Tuning a nanobody against an EthD domain protein

The target is an EthD domain-containing protein from leotiomyceta: MSVYIYVSYPRKEGATFNMDYYLTTHMKIVDTHWRPYGMKSWSVVEFPPNDPSGMHVQAIMLWDSVEAFEKAIAANIPEVMEDLQYYSSEPPVRWYGNVAKTSGEGI

The starting design is a nanobody (VHH): QVQLQESGGGLVQPGGSLRLSCAASGSTISKYIMGWYRQAPGKQRELVAAIFLSGKTHYADSVKGRFTISRDNAKNTVYLQMNSLKPEDTAVYYCTAIDFLNLEWYWGQGTQVTVSS

The predicted pose of the binder on its target:
């Protein structure tokens, strides 16, 4: 069953996030290395300033299954796993959900 | 904060068998991808076997059909049954617990497996 994986970077006082690097370099690395494992698509959301949720950036990935994502993580690909230091001072928060239904074009 | 302790390594002849155990404490193993990695001298650490949260398993091609990973949630322990051992299997074997959402790896200290005549 397909899943959405959410990788979320909340706004935090003193935190830094390099959006240009994230969009141009980090996501290219992710796309290169994780697509063969079953990552189907992704979107990056930049939240409006002063968003009530306190969220800053969120990557949303569609995967073939949670096991596909588990396999990609277990492969421990250095280019992906060690790249955080180049774009974010803070670790993200992650969660996932099974796709229960979809309609039209989406992520 | 899961802590992992491997046991069951040793010297064995080619064609022999060993069973590795990985006892976990501080957290329940059902929350992690549990895995066995190995590192031979002068080589990079490589994935040998993993058991996912669903209970499904994955093996490196070099060990398929010879090695079996399993877990016992009641004993909070993961096993690697190694059959038909070859000299190429000689390595330090590491148990790992992987929090795949937080991208955190927890490692044991390793146990030596030596396959030699």
């Amino acid at each position: 069953m397909s899943v959405y994986i959410y990788v979320s970077y909340p706004r935090k006082e003193g935190a830094t996030f390099n959006m240009d690097y994230y969009l141009t370099t980090h996501m290219k690395i992710v796309d290169t290395h994780w697509r063969p494992y079953g990552m189907k698509s992704w979107s990056v959301v930049e939240f409006p300033p002063n968003d009530p949720s306190g969220m800053h950036v969120q990557a949303i990935m569609l995967w073939d299954s949670v096991e596909a994502f588990e396999k990609a993580i277990a492969a421990n690909i250095p280019e992906v796993m060690e790249d955080l230091q180049y774009y974010s001072s803070e670790p993200p928060v992650r969660w996932y959900g099974n796709v229960a239904k979809t309609s039209g074009e989406g992520i | 904060q899961v802590q992992l302790q491997e046991s069951g390594g040793g010297l064995v002849q080619p064609g022999g068998s060993l069973r590795l155990s990985c006892a976990a404490s501080g957290s329940t193993i059902s929350k992690y991808i549990m895995g066995w990695y190995r590192q031979a001298p002068g080589k990079q650490r490589e994935l040998v076997a993993a058991i996912f949260l669903s209970g499904k398993t994955h093996y490196a091609d070099s060990v398929k059909g010879r090695f079996t990973i399993s877990r016992d949630n009641a004993k909070n322990t993961v096993y690697l049954q190694m059959n038909s051992l070859k000299p190429e299997d000689t390595a330090v074997y590491y148990c790992t617990a992987i929090d795949f959402l937080n991208l955190e790896w927890y490692w044991g200290q390793g146990t030596q497996v030596t396959v030699s005549s």

Residues are numbered sequentially along each chain, not by an antibody scheme. Every structure and outcome here is computed, and no binding has been measured.

The nanobody sits on a helical stretch of the target and a nearby strand. Its CDR2 meets the target's charged E67, E70 and K71, while I33 in CDR1 also touches E70. Its CDR3 covers the target's greasier V66, F69, I73 and M81 and reaches the strand from R94 to Y96. Framework residue Y37 hydrogen-bonds to the backbone of target A74. All mutations are in the binder, and each mutant is compared with the working design, the best so far.

1. Q: The mutation is W to F at position 105 in CDR3, where tryptophan packs against target I73, N76 and M81. Would it hurt the binder's grip? A: No, the predicted grip improves greatly. Phenylalanine touches the same three residues, so the contacts alone do not explain the gain. Its smaller, wholly nonpolar ring may fit this patch more comfortably. This mutant becomes the working design.

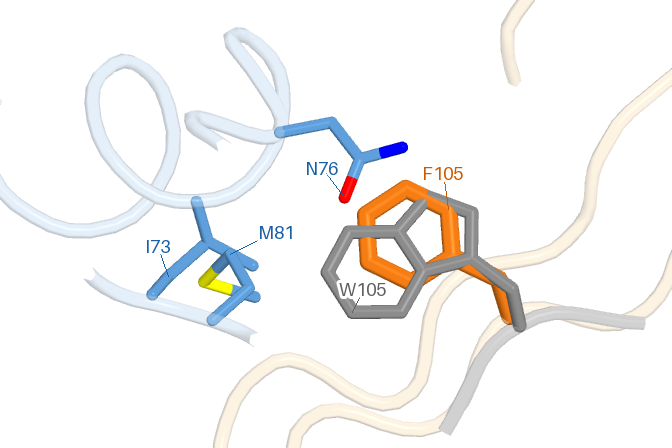
W to F at position 105 beside target I73, N76 and M81, with the old side chain gray, the new one orange and the target's residues blue. In every panel, a dashed line is a polar contact in that particular model; the description keeps to bonds found in a majority of the models.

2. Q: Binder F52 in CDR2 lies against target E67, E70 and K71, and binder F105 against I73, N76 and M81. How would F to H at position 52, with F to V at position 105, change engagement with the target? A: Predicted engagement weakens sharply, and the mutant is dropped. The model cannot place it reliably. Histidine is more polar and valine much smaller, so either mutation could undermine nonpolar packing.

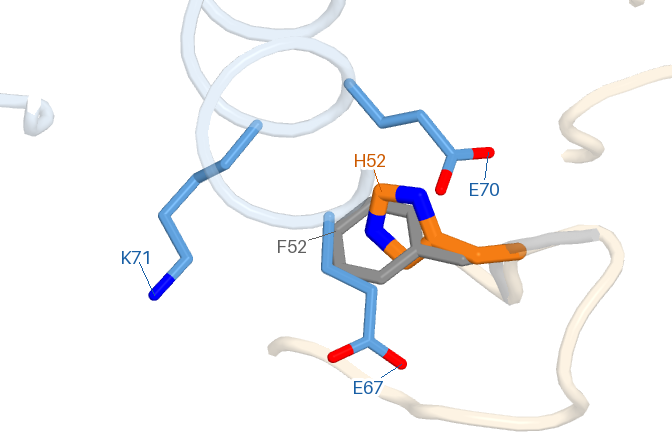
F to H at position 52, laid onto the earlier design's pose, with target E67, E70 and K71.

3. Q: Binder K56 in CDR2 rests against target E67. Is the effect of K to E at position 56 on affinity positive, negative or null? A: About null, as predicted, so the working design stands. The glutamate sits near the like-charged E67, and binder F52 loses touch with that residue. Since reversing the charge costs so little, the lysine probably contributes little attraction.

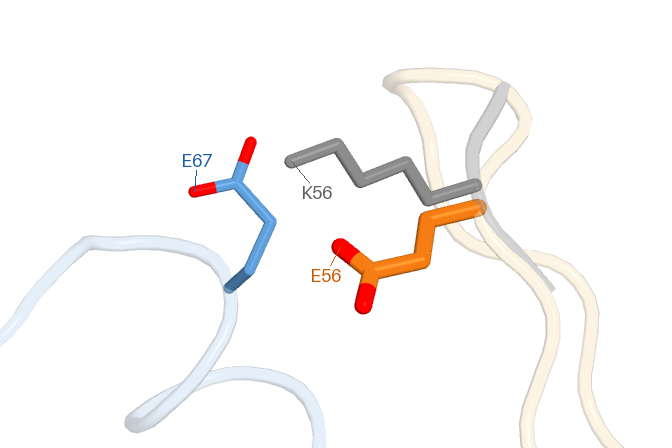
K to E at position 56, with target E67.

4. Q: Binder L53 in CDR2 hydrogen-bonds to target E70 through its backbone. With L to F at position 53, does the binder hold on as well as before? A: No, it is predicted to hold less well, and leucine stays. The backbone bond survives, but the ring adds no packing, and binder L101 loses contact with target W95. The extra bulk may shift the fit without offering anything in return.

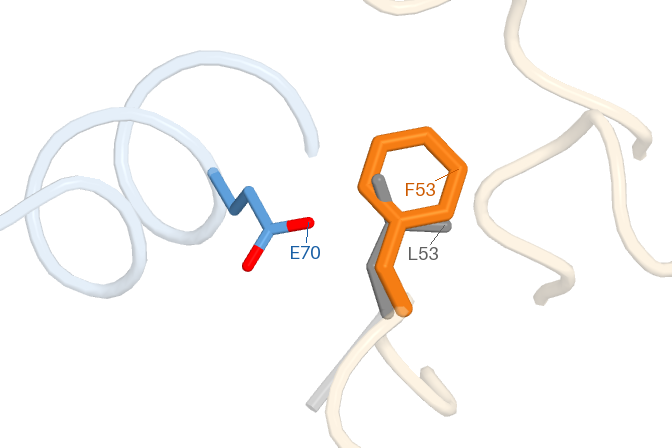
L to F at position 53, with target E70.

5. Q: Binder H58 in CDR2 leans on target K71. If the working design acquires H to E at position 58, which way would binding move? A: Probably nowhere; predicted binding stays about flat, and the mutation is not kept. Glutamate retains the contact and forms a salt bridge with K71. However, binder L47 leaves target A74, and binder F52 and K56 leave E67, which may cancel the benefit.

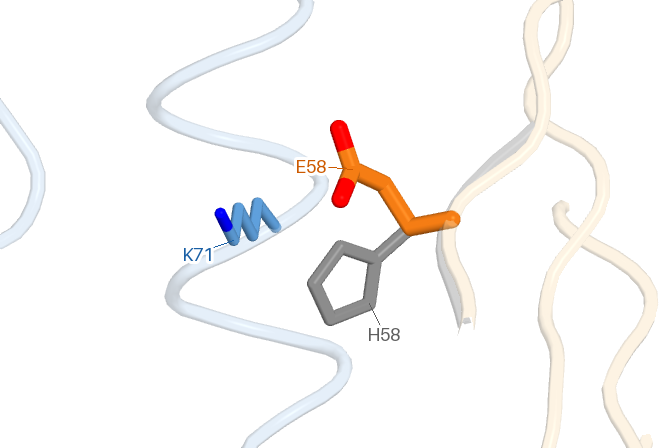
H to E at position 58, with target K71.

6. Q: In CDR3, binder I98 touches target A74, and binder F105 covers I73, N76 and M81. Could I to L at position 98, with F to S at position 105, boost affinity? A: No, predicted affinity falls steeply, and both are discarded. No dependable bound arrangement emerges. Replacing a ring with small, polar serine is the more drastic change and the likelier cause, though neither mutation is tested alone.

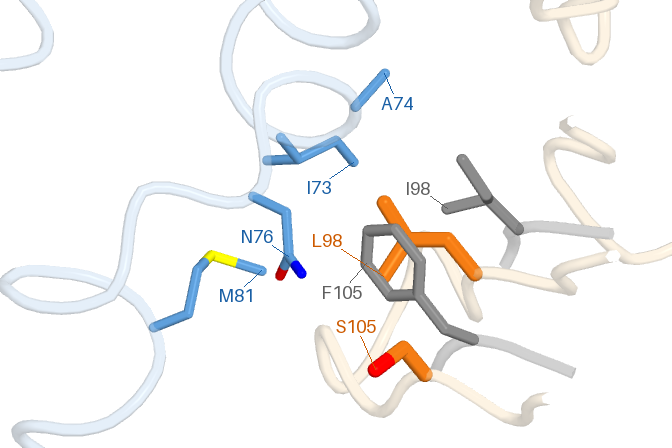
I to L at position 98 and F to S at position 105, with target I73, A74, N76 and M81.

7. Q: Binder F100 in CDR3 nestles among target V66, F69, E70, I73 and Y96. Would F to Y at position 100 hurt the grip? A: Yes, the predicted grip is far weaker, so phenylalanine stays. Tyrosine reaches the same residues, but CDR2 loosens: binder F52 and K56 lose target E67, and binder L53 loses its backbone bond to E70. The added hydroxyl probably suits this largely nonpolar pocket poorly and displaces the binder.

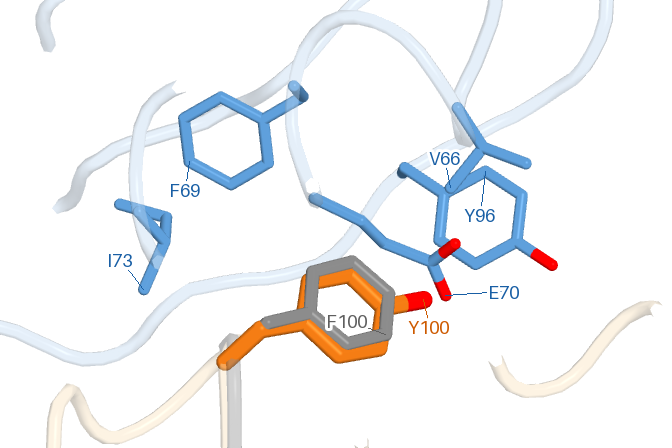
F to Y at position 100, with target V66, F69, E70, I73 and Y96.

8. Q: Binder F52 contacts target E67, E70 and K71, while binder F100 fills the pocket between V66, F69, E70, I73 and Y96. How would F to Y at position 52, with F to L at position 100, change engagement? A: Predicted engagement is about unchanged, and the working design stands. Y52 keeps target E70 and K71, L100 keeps F69, E70 and I73, and binder F105 loses M81. Leucine may supply enough nonpolar bulk for the pocket's core, although one mutation could be masking the other.

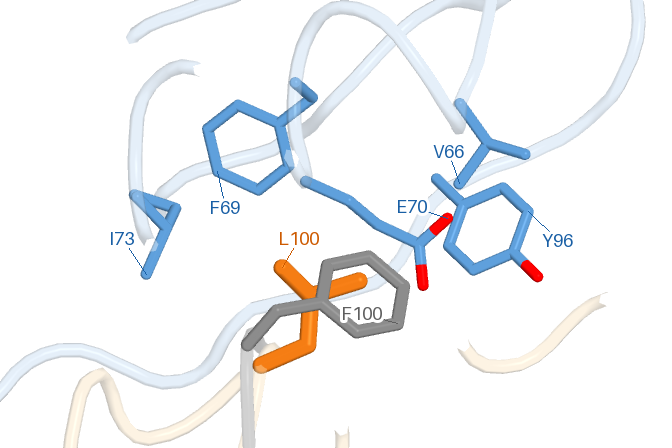
F to L at position 100, with target V66, F69, E70, I73 and Y96.

9. Q: In CDR3, binder N102 only grazes target R94, and binder F105 sits on I73, N76 and M81. Is N to H at position 102, with F to Y at position 105, positive, negative or null for affinity? A: Negative in the prediction, so neither is kept. H102 just brushes target P92 and R94, while Y105 retains the packing and hydrogen-bonds to the backbone of I73. Meanwhile, binder S54 loses its hydrogen bond to target E67, and binder L101 stops packing against R94 and W95. The new bond apparently cannot repay these losses, which could stem from either mutation.

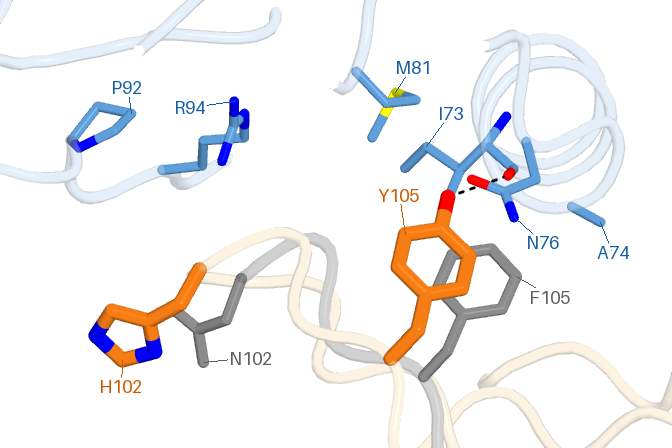
F to Y at position 105 and N to H at position 102, with target I73, A74, N76, M81, P92 and R94.

10. Q: Binder F100 spans target V66, F69, E70, I73 and Y96. With F to G at position 100, does the binder hold on as well? A: No, its predicted hold is far poorer, and the mutant is dropped. Glycine scarcely reaches target F69 and I73. Binder S54 gains contact with target E67, but binder F52 loses it, and binder L53 loses its bond to E70. Emptying the pocket and making the loop more flexible probably remove an anchor.

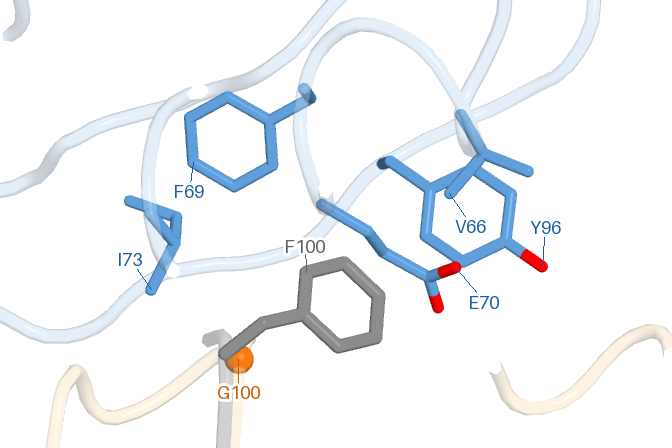
F to G at position 100, with target V66, F69, E70, I73 and Y96.

11. Q: Binder F52 lies along target E67, E70 and K71, and binder K56 touches E67. Given F to L at position 52 and K to E at position 56, which way would binding move? A: Upward, and by a large predicted margin. L52 keeps all three contacts. E56 packs against target E67 despite their like charges and forms a salt bridge with K71, while binder S54 gains packing on E67. The same glutamate made no such bridge in mutant 3, so the smaller leucine may let CDR2 settle into a better position. Leucine is not tested alone, so the credit belongs to the pair. Both mutations enter the working design.

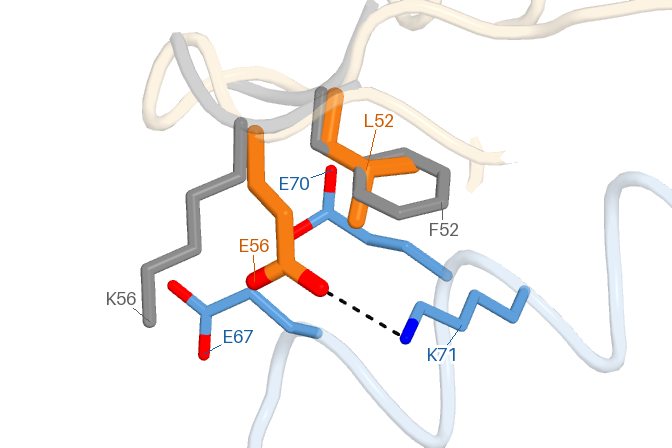
F to L at position 52 and K to E at position 56, with target E67, E70 and K71.

12. Q: Binder S54 in CDR2 touches target E67, and binder L103 in CDR3 touches I73, M81 and R94. Could S to R at position 54, with L to M at position 103, boost affinity? A: No, predicted affinity stays about level, and neither is adopted. R54 forms a salt bridge with target E67, and M103 adds W34 to leucine's contacts. The cost of ordering two long, flexible side chains may offset these gains.

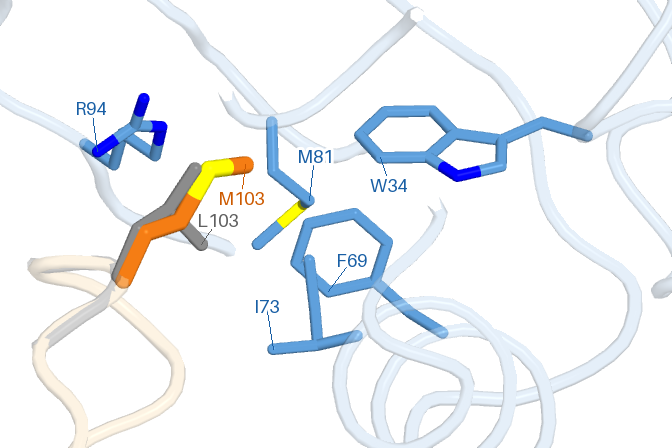
L to M at position 103, with target W34, F69, I73, M81 and R94.

13. Q: Binder L101 in CDR3 packs against target R94 and Y96, and its backbone hydrogen-bonds to R94. Would L to R at position 101 hurt the grip? A: Yes, the predicted grip weakens, so leucine stays. Arginine still bonds to R94, including backbone to backbone, but the packing disappears, and binder F100 loses target I73. Poorer fit against the strand is a likely cause, perhaps compounded by a positive charge near R94.

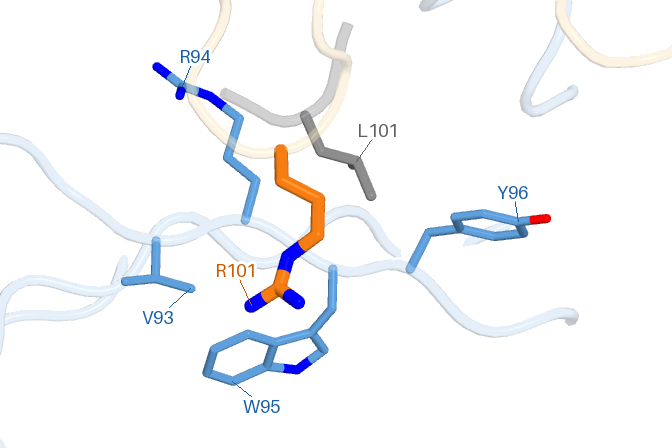
L to R at position 101, with target V93, R94, W95 and Y96.

14. Q: Binder F105 covers target I73, N76 and M81. How would F to Q at position 105 change engagement? A: Predicted engagement drops drastically, and the ring stays. The model finds no trustworthy placement for the mutant. This lone mutation shows that the position matters in itself, probably because a flexible, polar amide cannot replace a flat nonpolar face against I73 and M81.

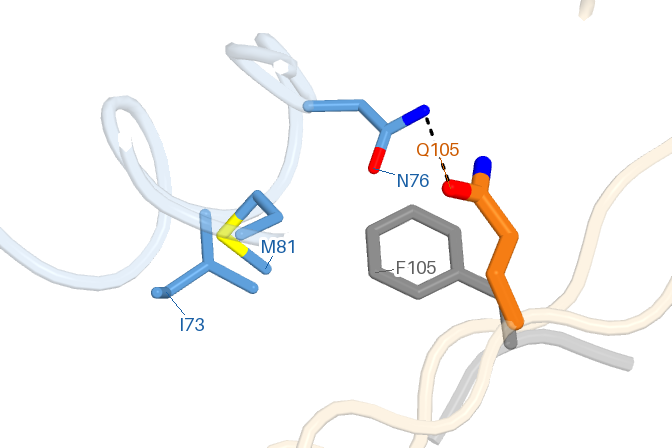
F to Q at position 105, with target I73, N76 and M81.

15. Q: Binder L101 lies against target R94 and Y96, with a backbone bond to R94. Is L to F at position 101 positive, negative or null for affinity? A: The predicted effect is negative, and the mutation is set aside. The backbone bond remains but the packing goes, while binder S54 loses target E67 and binder F100 loses I73. Uncharged phenylalanine loses much the same contacts as arginine, suggesting that leucine's size and shape are what suit this spot.

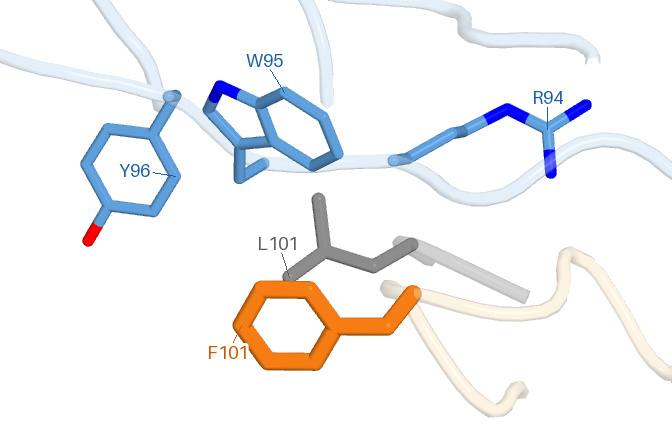
L to F at position 101, with target R94, W95 and Y96.

16. Q: Binder L52 contacts target E67, E70 and K71, and binder F105 contacts I73, N76 and M81. With L to G at position 52 and F to V at position 105, does the binder hold on as well? A: No, the predicted hold is much weaker, and both are discarded. G52 only skims target E70, and V105 hardly reaches N76 and M81. Binder L53 and S54 lose their packing, and binder E56 its salt bridge. New contacts from binder I33 and I98 to target I73, and from binder Y37 to N76, apparently cannot make up for shrinking two side chains.

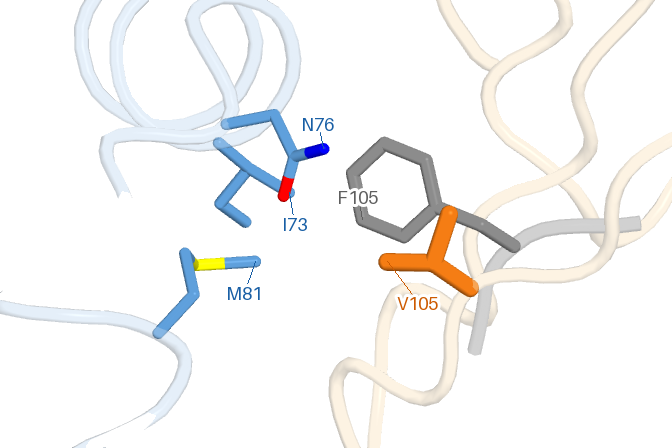
F to V at position 105, with target I73, N76 and M81.

17. Q: Binder I33 in CDR1 touches target E70, and binder L103 touches I73, M81 and R94. Given I to V at position 33 and L to V at position 103, which way would binding move? A: It is predicted to stay roughly flat, so the working design stands. V33 still reaches target E70, and V103 keeps M81 and R94 while losing I73. Both positions seem to tolerate a smaller nonpolar residue.

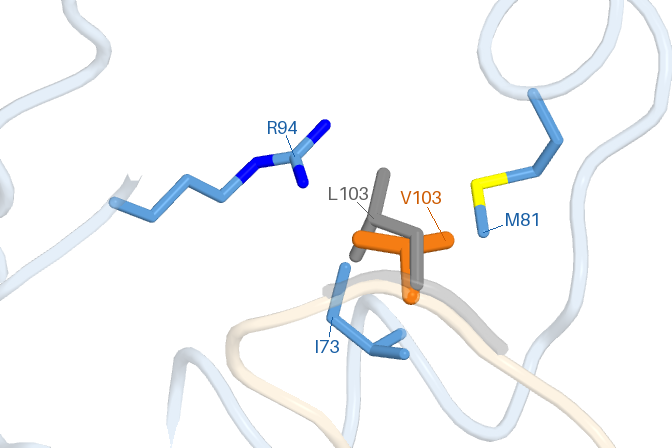
L to V at position 103, with target I73, M81 and R94.

The best design overall is mutant 11, carrying W to F at position 105, F to L at position 52 and K to E at position 56. Its interface is modelled with confidence, and its predicted binding is far better than that of the starting design.

The final sequence is: QVQLQESGGGLVQPGGSLRLSCAASGSTISKYIMGWYRQAPGKQRELVAAILLSGETHYADSVKGRFTISRDNAKNTVYLQMNSLKPEDTAVYYCTAIDFLNLEFYWGQGTQVTVSS

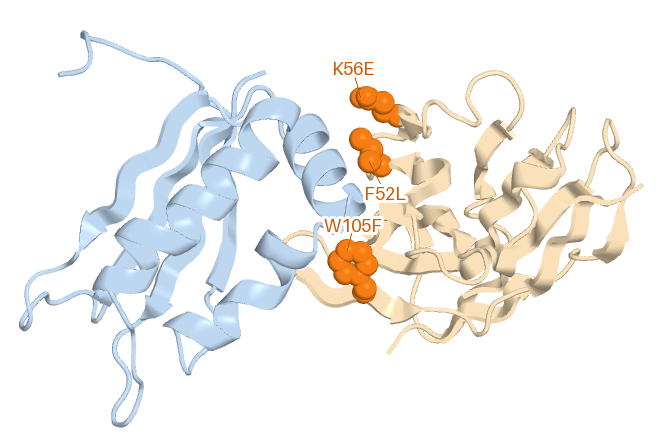
The whole final complex, with the target pale blue, the binder pale orange and the side chains that differ from the start as orange spheres.

For this target, the predictions favor well-fitted nonpolar side chains in CDR3. Binder position 105 does best with phenylalanine against target I73, N76 and M81, rather than tryptophan or glutamine, and every mutant carrying valine, serine or tyrosine there also fares worse. Position 100 needs nonpolar bulk in the pocket around target F69 and I73: phenylalanine serves, leucine may do, and tyrosine and glycine should be avoided. Position 101 prefers leucine to arginine or phenylalanine against the target's strand.

On the charged face of the target's helix, the predictions favor binder L52 together with E56, which pairs with target K71, and leucine over phenylalanine at position 53. Binder positions 33, 54, 58 and 103 appear more forgiving. An added salt bridge or hydrogen bond does not ensure better predicted binding, so avoid trading the packing at positions 52, 100, 101 and 105 for one.